Substitutions in a minibinder against a bacterial YkuD domain-containing protein

Target sequence: MGLVFLIKSIKSDLAEGYLIWPEMGLESQAISGPYGKGELPNGIYNVPRSGLMNKYGKKGFCDLSGNCWFQYIEPQFITDRTELGIHPDGNVPGTLGCIGLLDSDTNSWLEAFKSLPNGHIESLEVVEHYT

Starting binder sequence: GERRYILRINGYEIEADRERMIDILEDFVQKAAPIEDDEDGFFDNVTEEQIKEILDQLAAKYEGEELPYIDFDEFLEALLRKYGSEETIRRYFR

A model of the two together, with the target as the first chain:
């Protein structure tokens, strides 16, 4: 079972919800948008291990504990959205469409992505579930 | 006090003084970066001085007590055209 970004609300191109990785026992509050073209589209994405990047010194990709990283995600459907990923939501609140984690310490997420074998491609589903 | 600016990005307006606006612009430039295909590293290497220069360039048409209205897409295009390679500009605006 791969990752799920469970969108609970969208207001003014800001999606709010939870990023969940059941196999790793992770669940965190996350957002997408509101800048750029707003929240990322619903659908299935690939999450390649090779797409994990160090973002040391780039405040917008750093949590308050100093973890600075970006995990690339690749849409498996036709879209004009490019350059999407998962990262800590640092500095100025909000993203240009990437999934931004709201935790003050995202180390558990970073270590989970690092634990994927070289060449592994994980899955992410982005889905809306309003209450 | 400090000169204030209004930044427009995807329909949002953010008002801030100069110091904070420079920080905000730097943040959004970094977040706008193409992943893994920026051949000259432009987005990773933008300096505060480059941001200040473009901010001042765009703000020059506003005088007196008028708040400069900065559109982020216009800011980013100006930054890229002045400091980016032709290849980076072509890739970003394709």
């Amino acid at each position: 079972m791969g990752l799920v970004f469970l969108i609970k609300s969208i207001k003014s191109d800001l999606a709010e919800g939870y990023l969940i990785w059941p196999e790793m026992g992770l669940e965190s509050q996350a957002i997408s948008g509101p800048y750029g073209k707003g929240e990322l589209p619903n659908g299935i994405y690939n999450v390649p291990r090779s797409g994990l990047m160090n973002k040391y010194g780039k405040k917008g990709f750093c949590d308050l504990s100093g973890n600075c990283w970006f995990q690339y995600i690749e849409p498996q459907f036709i879209t004009d959205r490019t350059e999407l990923g998962i990262h800590p939501d640092g500095n100025v609140p909000g993203t240009l469409g990437c999934i931004g984690l709201l935790d003050s310490d995202t180390n558990s997420w970073l270590e989970a992505f690092k634990s994927l074998p070289n060449g592994h491609i994980e899955s992410l589903e982005v889905v809306e579930h309003y209450t | 006090g400090e000169r204030r600016y209004i930044l427009r990005i995807n329909g949002y307006e953010i008002e801030a003084d100069r110091e904070r606006m420079i920080d905000i612009l730097e943040d959004f430039v970094q977040k706008a970066a193409p992943i893994e295909d920026d051949e000259d590293g432009f987005f990773d290497n933008v300096t505060e001085e480059q941001i200040k220069e473009i901010l001042d360039q765009l703000a020059a048409k506003y005088e007196g007590e008028e708040l400069p209205y900065i559109d982020f897409d216009e800011f980013l295009e100006a930054l890229l055209r002045k400091y980016g390679s032709e290849e980076t500009i072509r890739r970003y605006f394709r």

All structures and binding effects described here were predicted by computation, not measured in a laboratory.

The first variant changed the binder's loop residue Ala33, which grazed the target's Glu83, to Val. Predicted affinity was about maintained, and the starting design remained the incumbent, the best design so far. Valine also just brushed Glu83, so its extra bulk apparently added little.

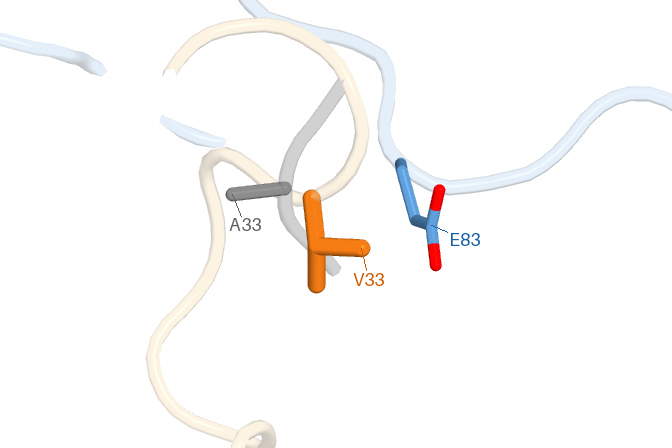
Binder Ala33 to Val beside Glu83, with the old side chain gray, the new one orange and target residues blue. Each close-up shows one of several predicted models, with close polar atoms joined by dashes; the text goes by what most predictions agree on, which may be fewer bonds.

Next came Asn10 to Val and Asp23 to Ile. In a binder loop, Asn10 had hydrogen-bonded to the target's Asp13 and the backbone of Pro34 and Gly36, while Asp23, in the first helix, formed a salt bridge with target Lys59. Modelled binding worsened, and no reliable complex emerged. Losing the salt bridge or putting a branched side chain in the loop could have been responsible.

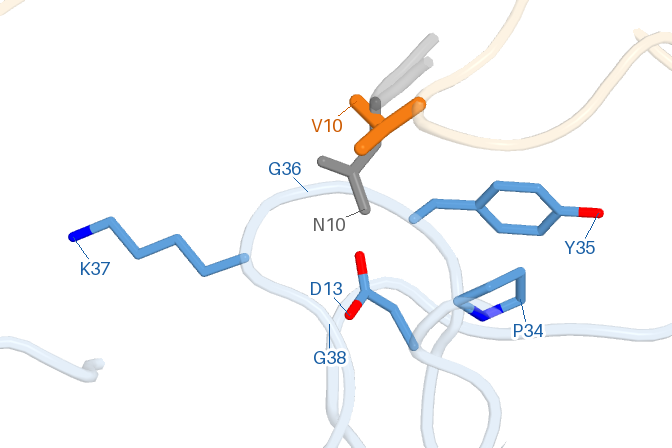
Asn10 to Val near target Asp13, Pro34, Tyr35 and Gly36.

Asp27 to Leu, Ala32 to Glu and Asp37 to Ile were tried together. Helical Asp27 had rested against the target's Asn91 and Val92, Ala32 skimmed its Leu96, and Asp37 lay near its similarly charged Glu83. The combination was expected to weaken binding. The binder's placement became uncertain, and no single substitution could be blamed.

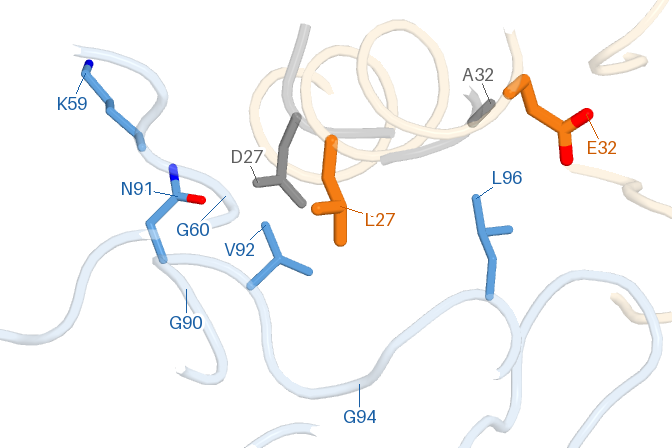
Asp27 to Leu and Ala32 to Glu near target Asn91, Val92 and Leu96.

Asp27 to Asn was paired with Lys31 to Ser. From the same helix, Lys31 had touched the target's Gly60 and Leu96, formed a salt bridge with Asp89 and hydrogen-bonded to the backbone of Gly90, Val92 and Gly94. Checked in silico, the pair looked like a downgrade, with no dependable binding mode. Serine was probably too short for that network, though the lost Asp27 charge may also have mattered.

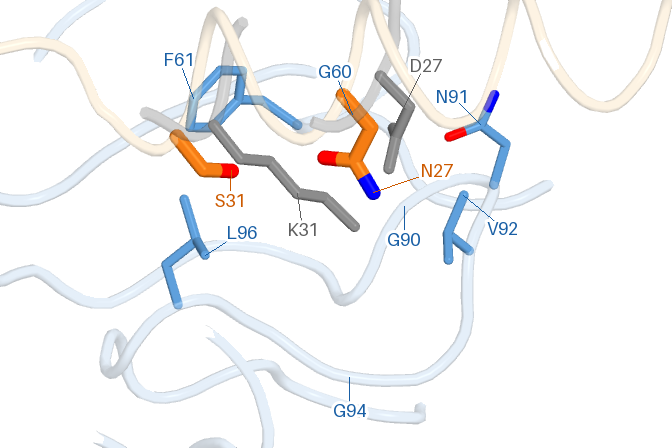
Lys31 to Ser and Asp27 to Asn near target Gly60, Gly90, Val92 and Gly94.

Lys31 to Pro changed that same well-connected lysine alone. Predicted affinity decreased relative to the incumbent, and the model could not settle on a complex. Proline lacks the charged amine and disrupts helices, and either could explain the loss.

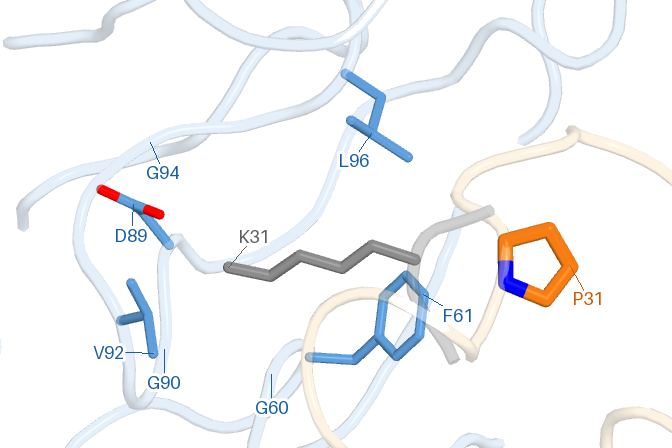
Lys31 to Pro, overlaid on the incumbent's pose, near target Asp89, Gly90, Val92 and Gly94.

Glu36 to Ser altered a binder loop residue with no consistent target contact. Computed binding held, and the incumbent stayed. Serine found no partner either, and binder Asn10 lost its hydrogen bond to target Asp13 at little apparent cost.

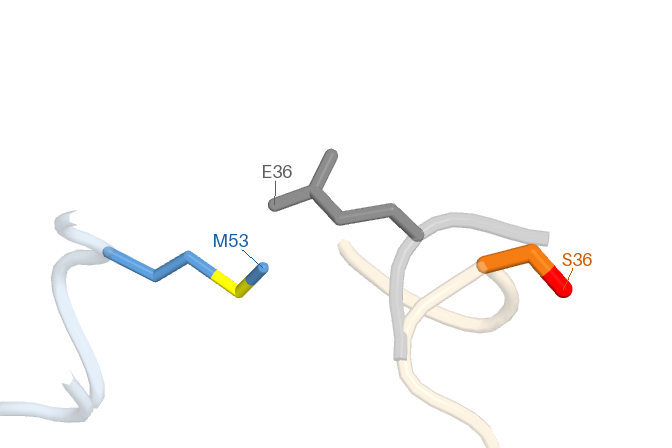
Glu36 to Ser near target Met53.

Ile35 to Val shortened a binder loop residue that lay against the target's Met53, Phe70, Tyr72 and Glu83, its backbone hydrogen-bonded to the last. This was expected to leave binding about as it was, and was not adopted. Valine kept all those contacts, suggesting that this largely hydrophobic patch accepted a smaller side chain.

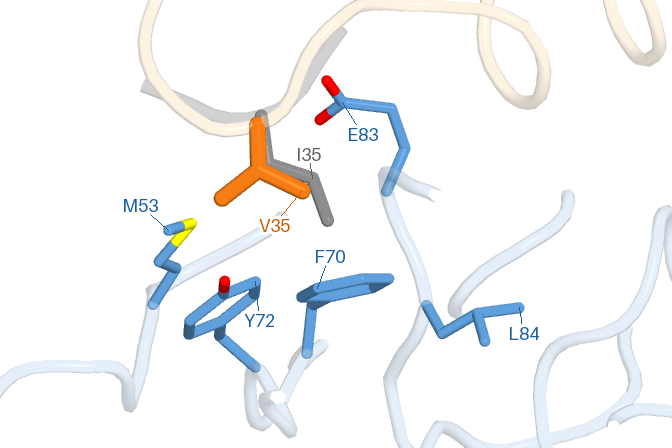
Ile35 to Val against target Met53, Phe70, Tyr72 and Glu83.

Asp27 to Ser came with Phe28 to Pro. These helix neighbours had both touched the target's Val92, with Asp27 also meeting Asn91 and Phe28 meeting Tyr35. In silico this looked like a downgrade, and no trustworthy complex formed. Proline plausibly distorted the helix while removing an aromatic contact, but its effect was not isolated.

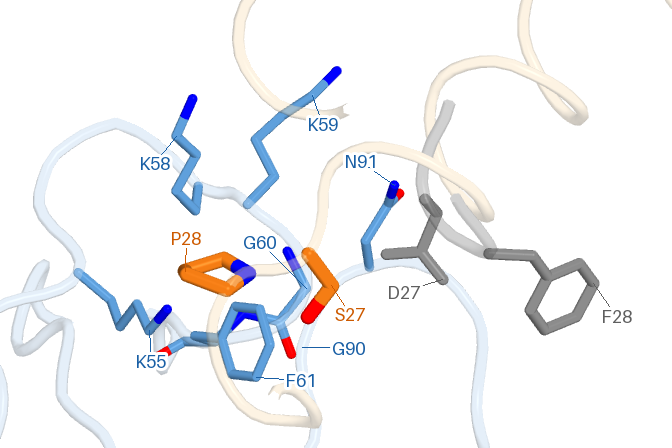
Asp27 to Ser and Phe28 to Pro, overlaid on the incumbent's pose, near target Lys59, Gly60 and Asn91.

Asn10 to His replaced the binder residue that linked to target Asp13, Pro34, Tyr35 and Gly36. Predicted affinity was roughly maintained, leaving the incumbent in place. Histidine kept only Gly36, touching it and hydrogen-bonding to its backbone, which suggested that asparagine's wider network was dispensable.

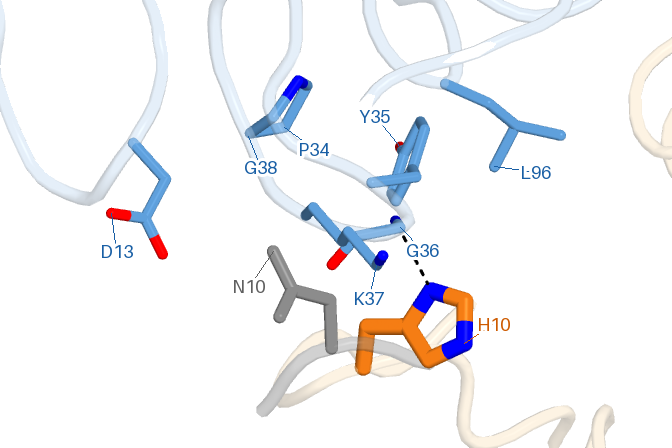
Asn10 to His near target Asp13, Pro34, Tyr35 and Gly36.

Tyr12 to His was combined with Ile35 to Phe. On the binder's second strand, Tyr12 had touched the target's Pro34 and Tyr35 and hydrogen-bonded to the Ser12 backbone, while Ile35 occupied the target's Met53, Phe70 and Tyr72 patch. Modelled binding improved, and this became the incumbent. His12 lay against target Ser12, Pro34 and Tyr35 without the hydrogen bond. Phe35 kept the patch but lost Glu83, and binder Pro34 gained contacts with target Lys55 and Phe61. A larger ring may have suited the aromatic patch, though the credit could not be divided.

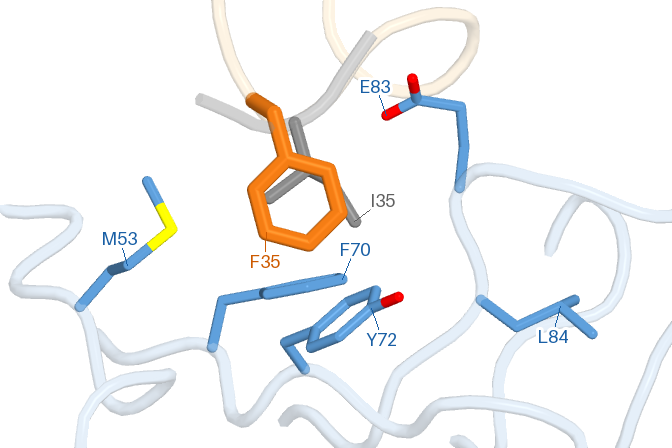
Ile35 to Phe against target Met53, Phe70 and Tyr72.

Asn10 to Gly removed a binder side chain from a position touching target Tyr35 and Gly36 and hydrogen-bonded to the Pro34 and Gly36 backbone. It was expected to improve binding greatly, and was carried forward. Gly10 hardly met Gly36, but binder His12 gained a hydrogen bond to the target's Pro34 backbone, and binder Ala33 and Glu36 settled against Glu83. Glycine perhaps eased a tight turn, a geometry that asparagine and histidine generally tolerate better than valine.

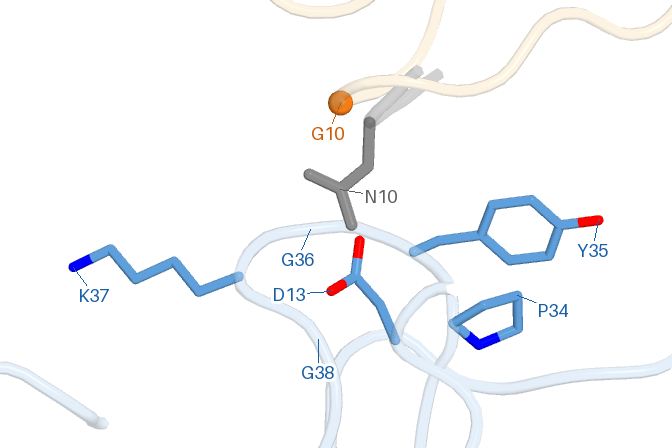
Asn10 to Gly near target Pro34, Tyr35 and Gly36.

Ala33 to Gly deleted the binder methyl group now resting on target Glu83. Checked in silico, it looked like a major downgrade. Glycine scarcely reached Glu83, the backbones of binder Phe35 and Glu36 lost their hydrogen bonds to it, and binder Asp27 lost its bond to target Gly60. Since valine had been tolerated earlier, the loop probably needed some side chain here to restrain it.

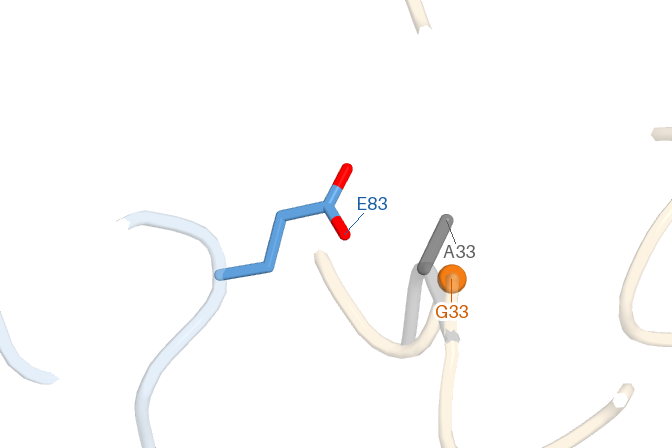
Ala33 to Gly beside target Glu83.

Asp37 to Ser in that loop, Glu49 to Asp in the second helix and Pro68 to Val in the third strand changed binder residues without persistent target contacts. Predicted affinity increased, and the new incumbent carried all three. Only Ser37 reached the target, hydrogen-bonding to Glu83 through both backbone and side chain. Elsewhere, binder His12 bonded to target Asp13 and Phe35 touched target Gly51. Replacing an acid with a hydrogen-bond donor near Glu83 was a plausible cause, though not tested alone.

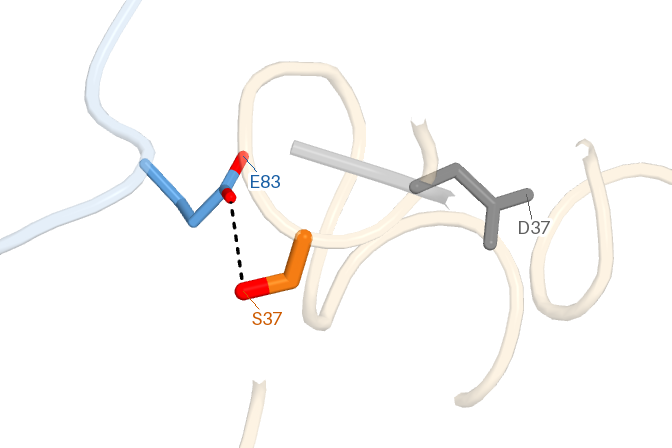
Asp37 to Ser beside target Glu83.

Ile24 to Phe enlarged a residue in the binder's first helix that leaned on target Val92. Computed binding worsened sharply. Phenylalanine still touched Val92, but binder Ile9 lost target Leu96 and Asp27 lost its hydrogen bond to the target's Gly60 backbone. The ring may have wedged the surfaces apart.

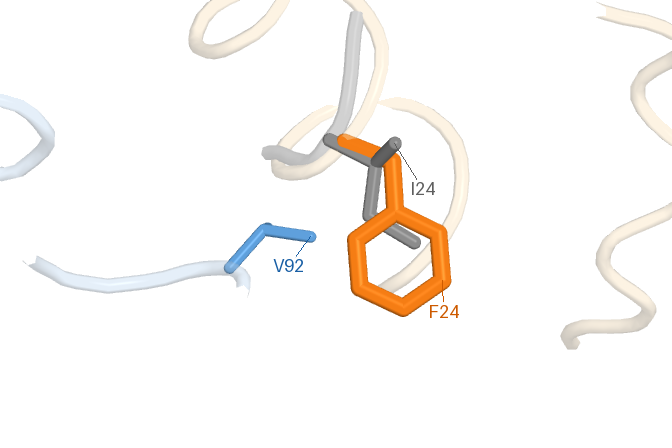
Ile24 to Phe against target Val92.

His12 to Arg was tried with Asp44 to Phe. His12 had hydrogen-bonded to the target's Ser12, Asp13 and Pro34, while Asp44, in a binder loop, formed a salt bridge with target Lys55 and contacted Lys58. The pair was expected to weaken binding substantially. Of those hydrogen bonds, arginine retained only the one to Ser12, and phenylalanine kept Lys58 but lost the salt bridge. Either polar loss could have been costly.

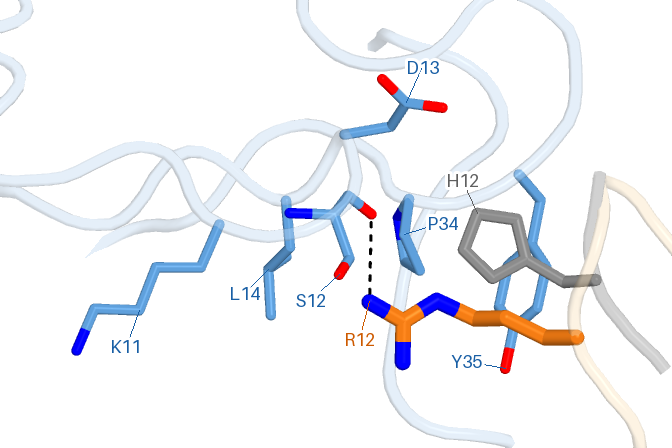
His12 to Arg near target Ser12, Asp13, Pro34 and Tyr35.

Ile9 to Leu accompanied Asp27 to Leu. On the binder's first strand, Ile9 had touched target Tyr35 and Leu96, while Asp27 hydrogen-bonded to target Asn91 and the Gly60 backbone. In silico this looked like a large downgrade, without a credible complex. Leucine could not supply Asp27's hydrogen bonds, a likely but unisolated cause.

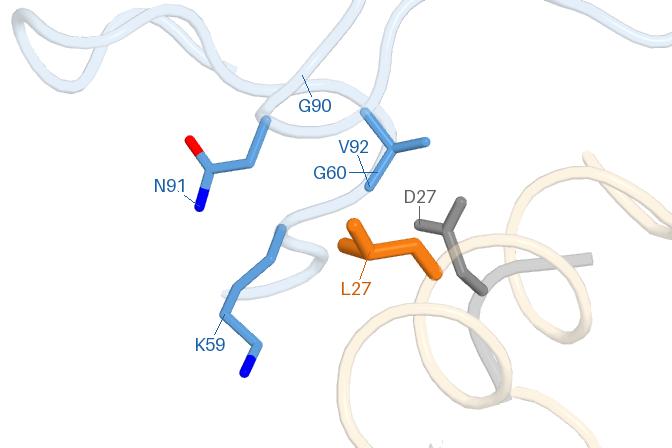
Asp27 to Leu near target Gly60, Asn91 and Val92.

Ile9 to Tyr changed the binder's contact with target Tyr35 and Leu96 on its own. Predicted affinity increased, making this the incumbent. Tyrosine kept both partners and added Gly36, while binder Glu36 reached target Tyr72. The broader ring probably covered this surface better, outweighing the contacts lost between binder His12 and the target's Pro34 backbone and between Asp27 and target Asn91.

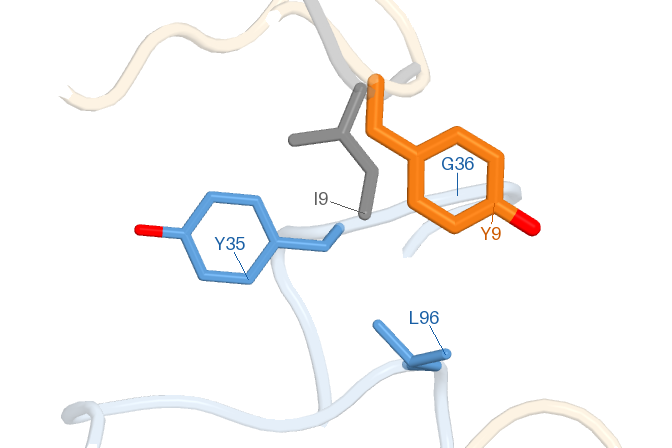
Ile9 to Tyr against target Tyr35, Gly36 and Leu96.

Asp27 to Tyr and Asp44 to Gly replaced the binder acids that engaged the target's Gly60 and Val92, and its Lys55 and Lys58, respectively. Modelled binding worsened markedly, and the binder had no well-defined placement. Removing both acids beside a lysine-rich target loop may have cost electrostatic attraction as well as specific bonds.

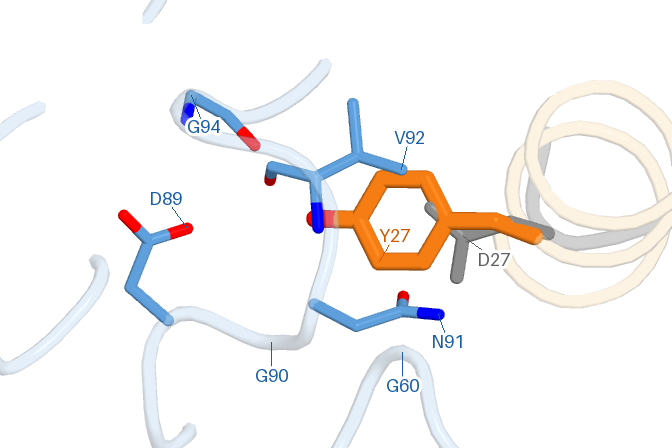
Asp27 to Tyr near target Gly60, Asn91 and Val92.

Phe28 to Tyr was paired with Pro34 to Asn. Binder Phe28 had rested on target Tyr35 and Leu96, and binder Pro34 on target Phe61, Phe70 and Glu83, with a backbone hydrogen bond to Lys55. The pair was expected to weaken binding greatly, and gave no convincing complex. Both substitutions put polar groups at largely hydrophobic contacts, and losing proline may also have loosened the loop.

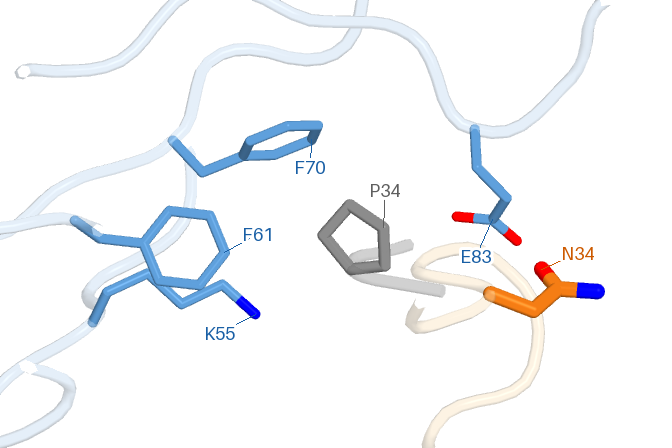
Pro34 to Asn, overlaid on the incumbent's pose, near target Lys55, Phe61, Phe70 and Glu83.

The best design overall was the Ile9 to Tyr variant, which also carried Asn10 to Gly, Tyr12 to His, Ile35 to Phe, Asp37 to Ser, Glu49 to Asp and Pro68 to Val. It was predicted to bind far better than the start, with a confidently modelled interface.

Final binder sequence: GERRYILRYGGHEIEADRERMIDILEDFVQKAAPFESDEDGFFDNVTEDQIKEILDQLAAKYEGEELVYIDFDEFLEALLRKYGSEETIRRYFR

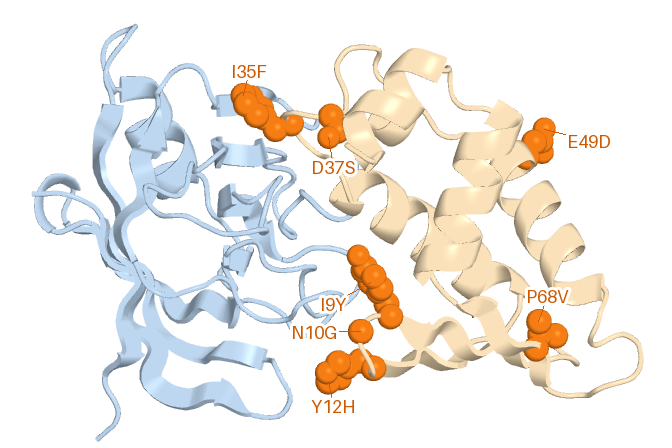
The final complex, with the target pale blue, the binder pale orange and side chains changed from the start as orange spheres.

The predictions favored covering the target's Tyr35 and Leu96 with binder Tyr9 and Phe28, with glycine at position 10 and His12 reaching target Ser12 and Asp13. The target's Met53, Phe70 and Tyr72 patch suited a hydrophobic residue at binder position 35, phenylalanine in the best design. Around target Glu83, the favored binder loop had Ala33, Pro34 and a neutral hydrogen-bond donor at position 37.

Along the first helix, the predictions favored Ile24 against target Val92 and the long, charged Lys31 reaching the target's Gly90 backbone. They also favored keeping binder Asp23, Asp27 and Asp44 facing target Lys59, Gly60 and Lys55, although these acids were only replaced alongside other residues. The clearest things to avoid were a bulky ring at binder position 24, glycine at 33 and proline in the contact helix.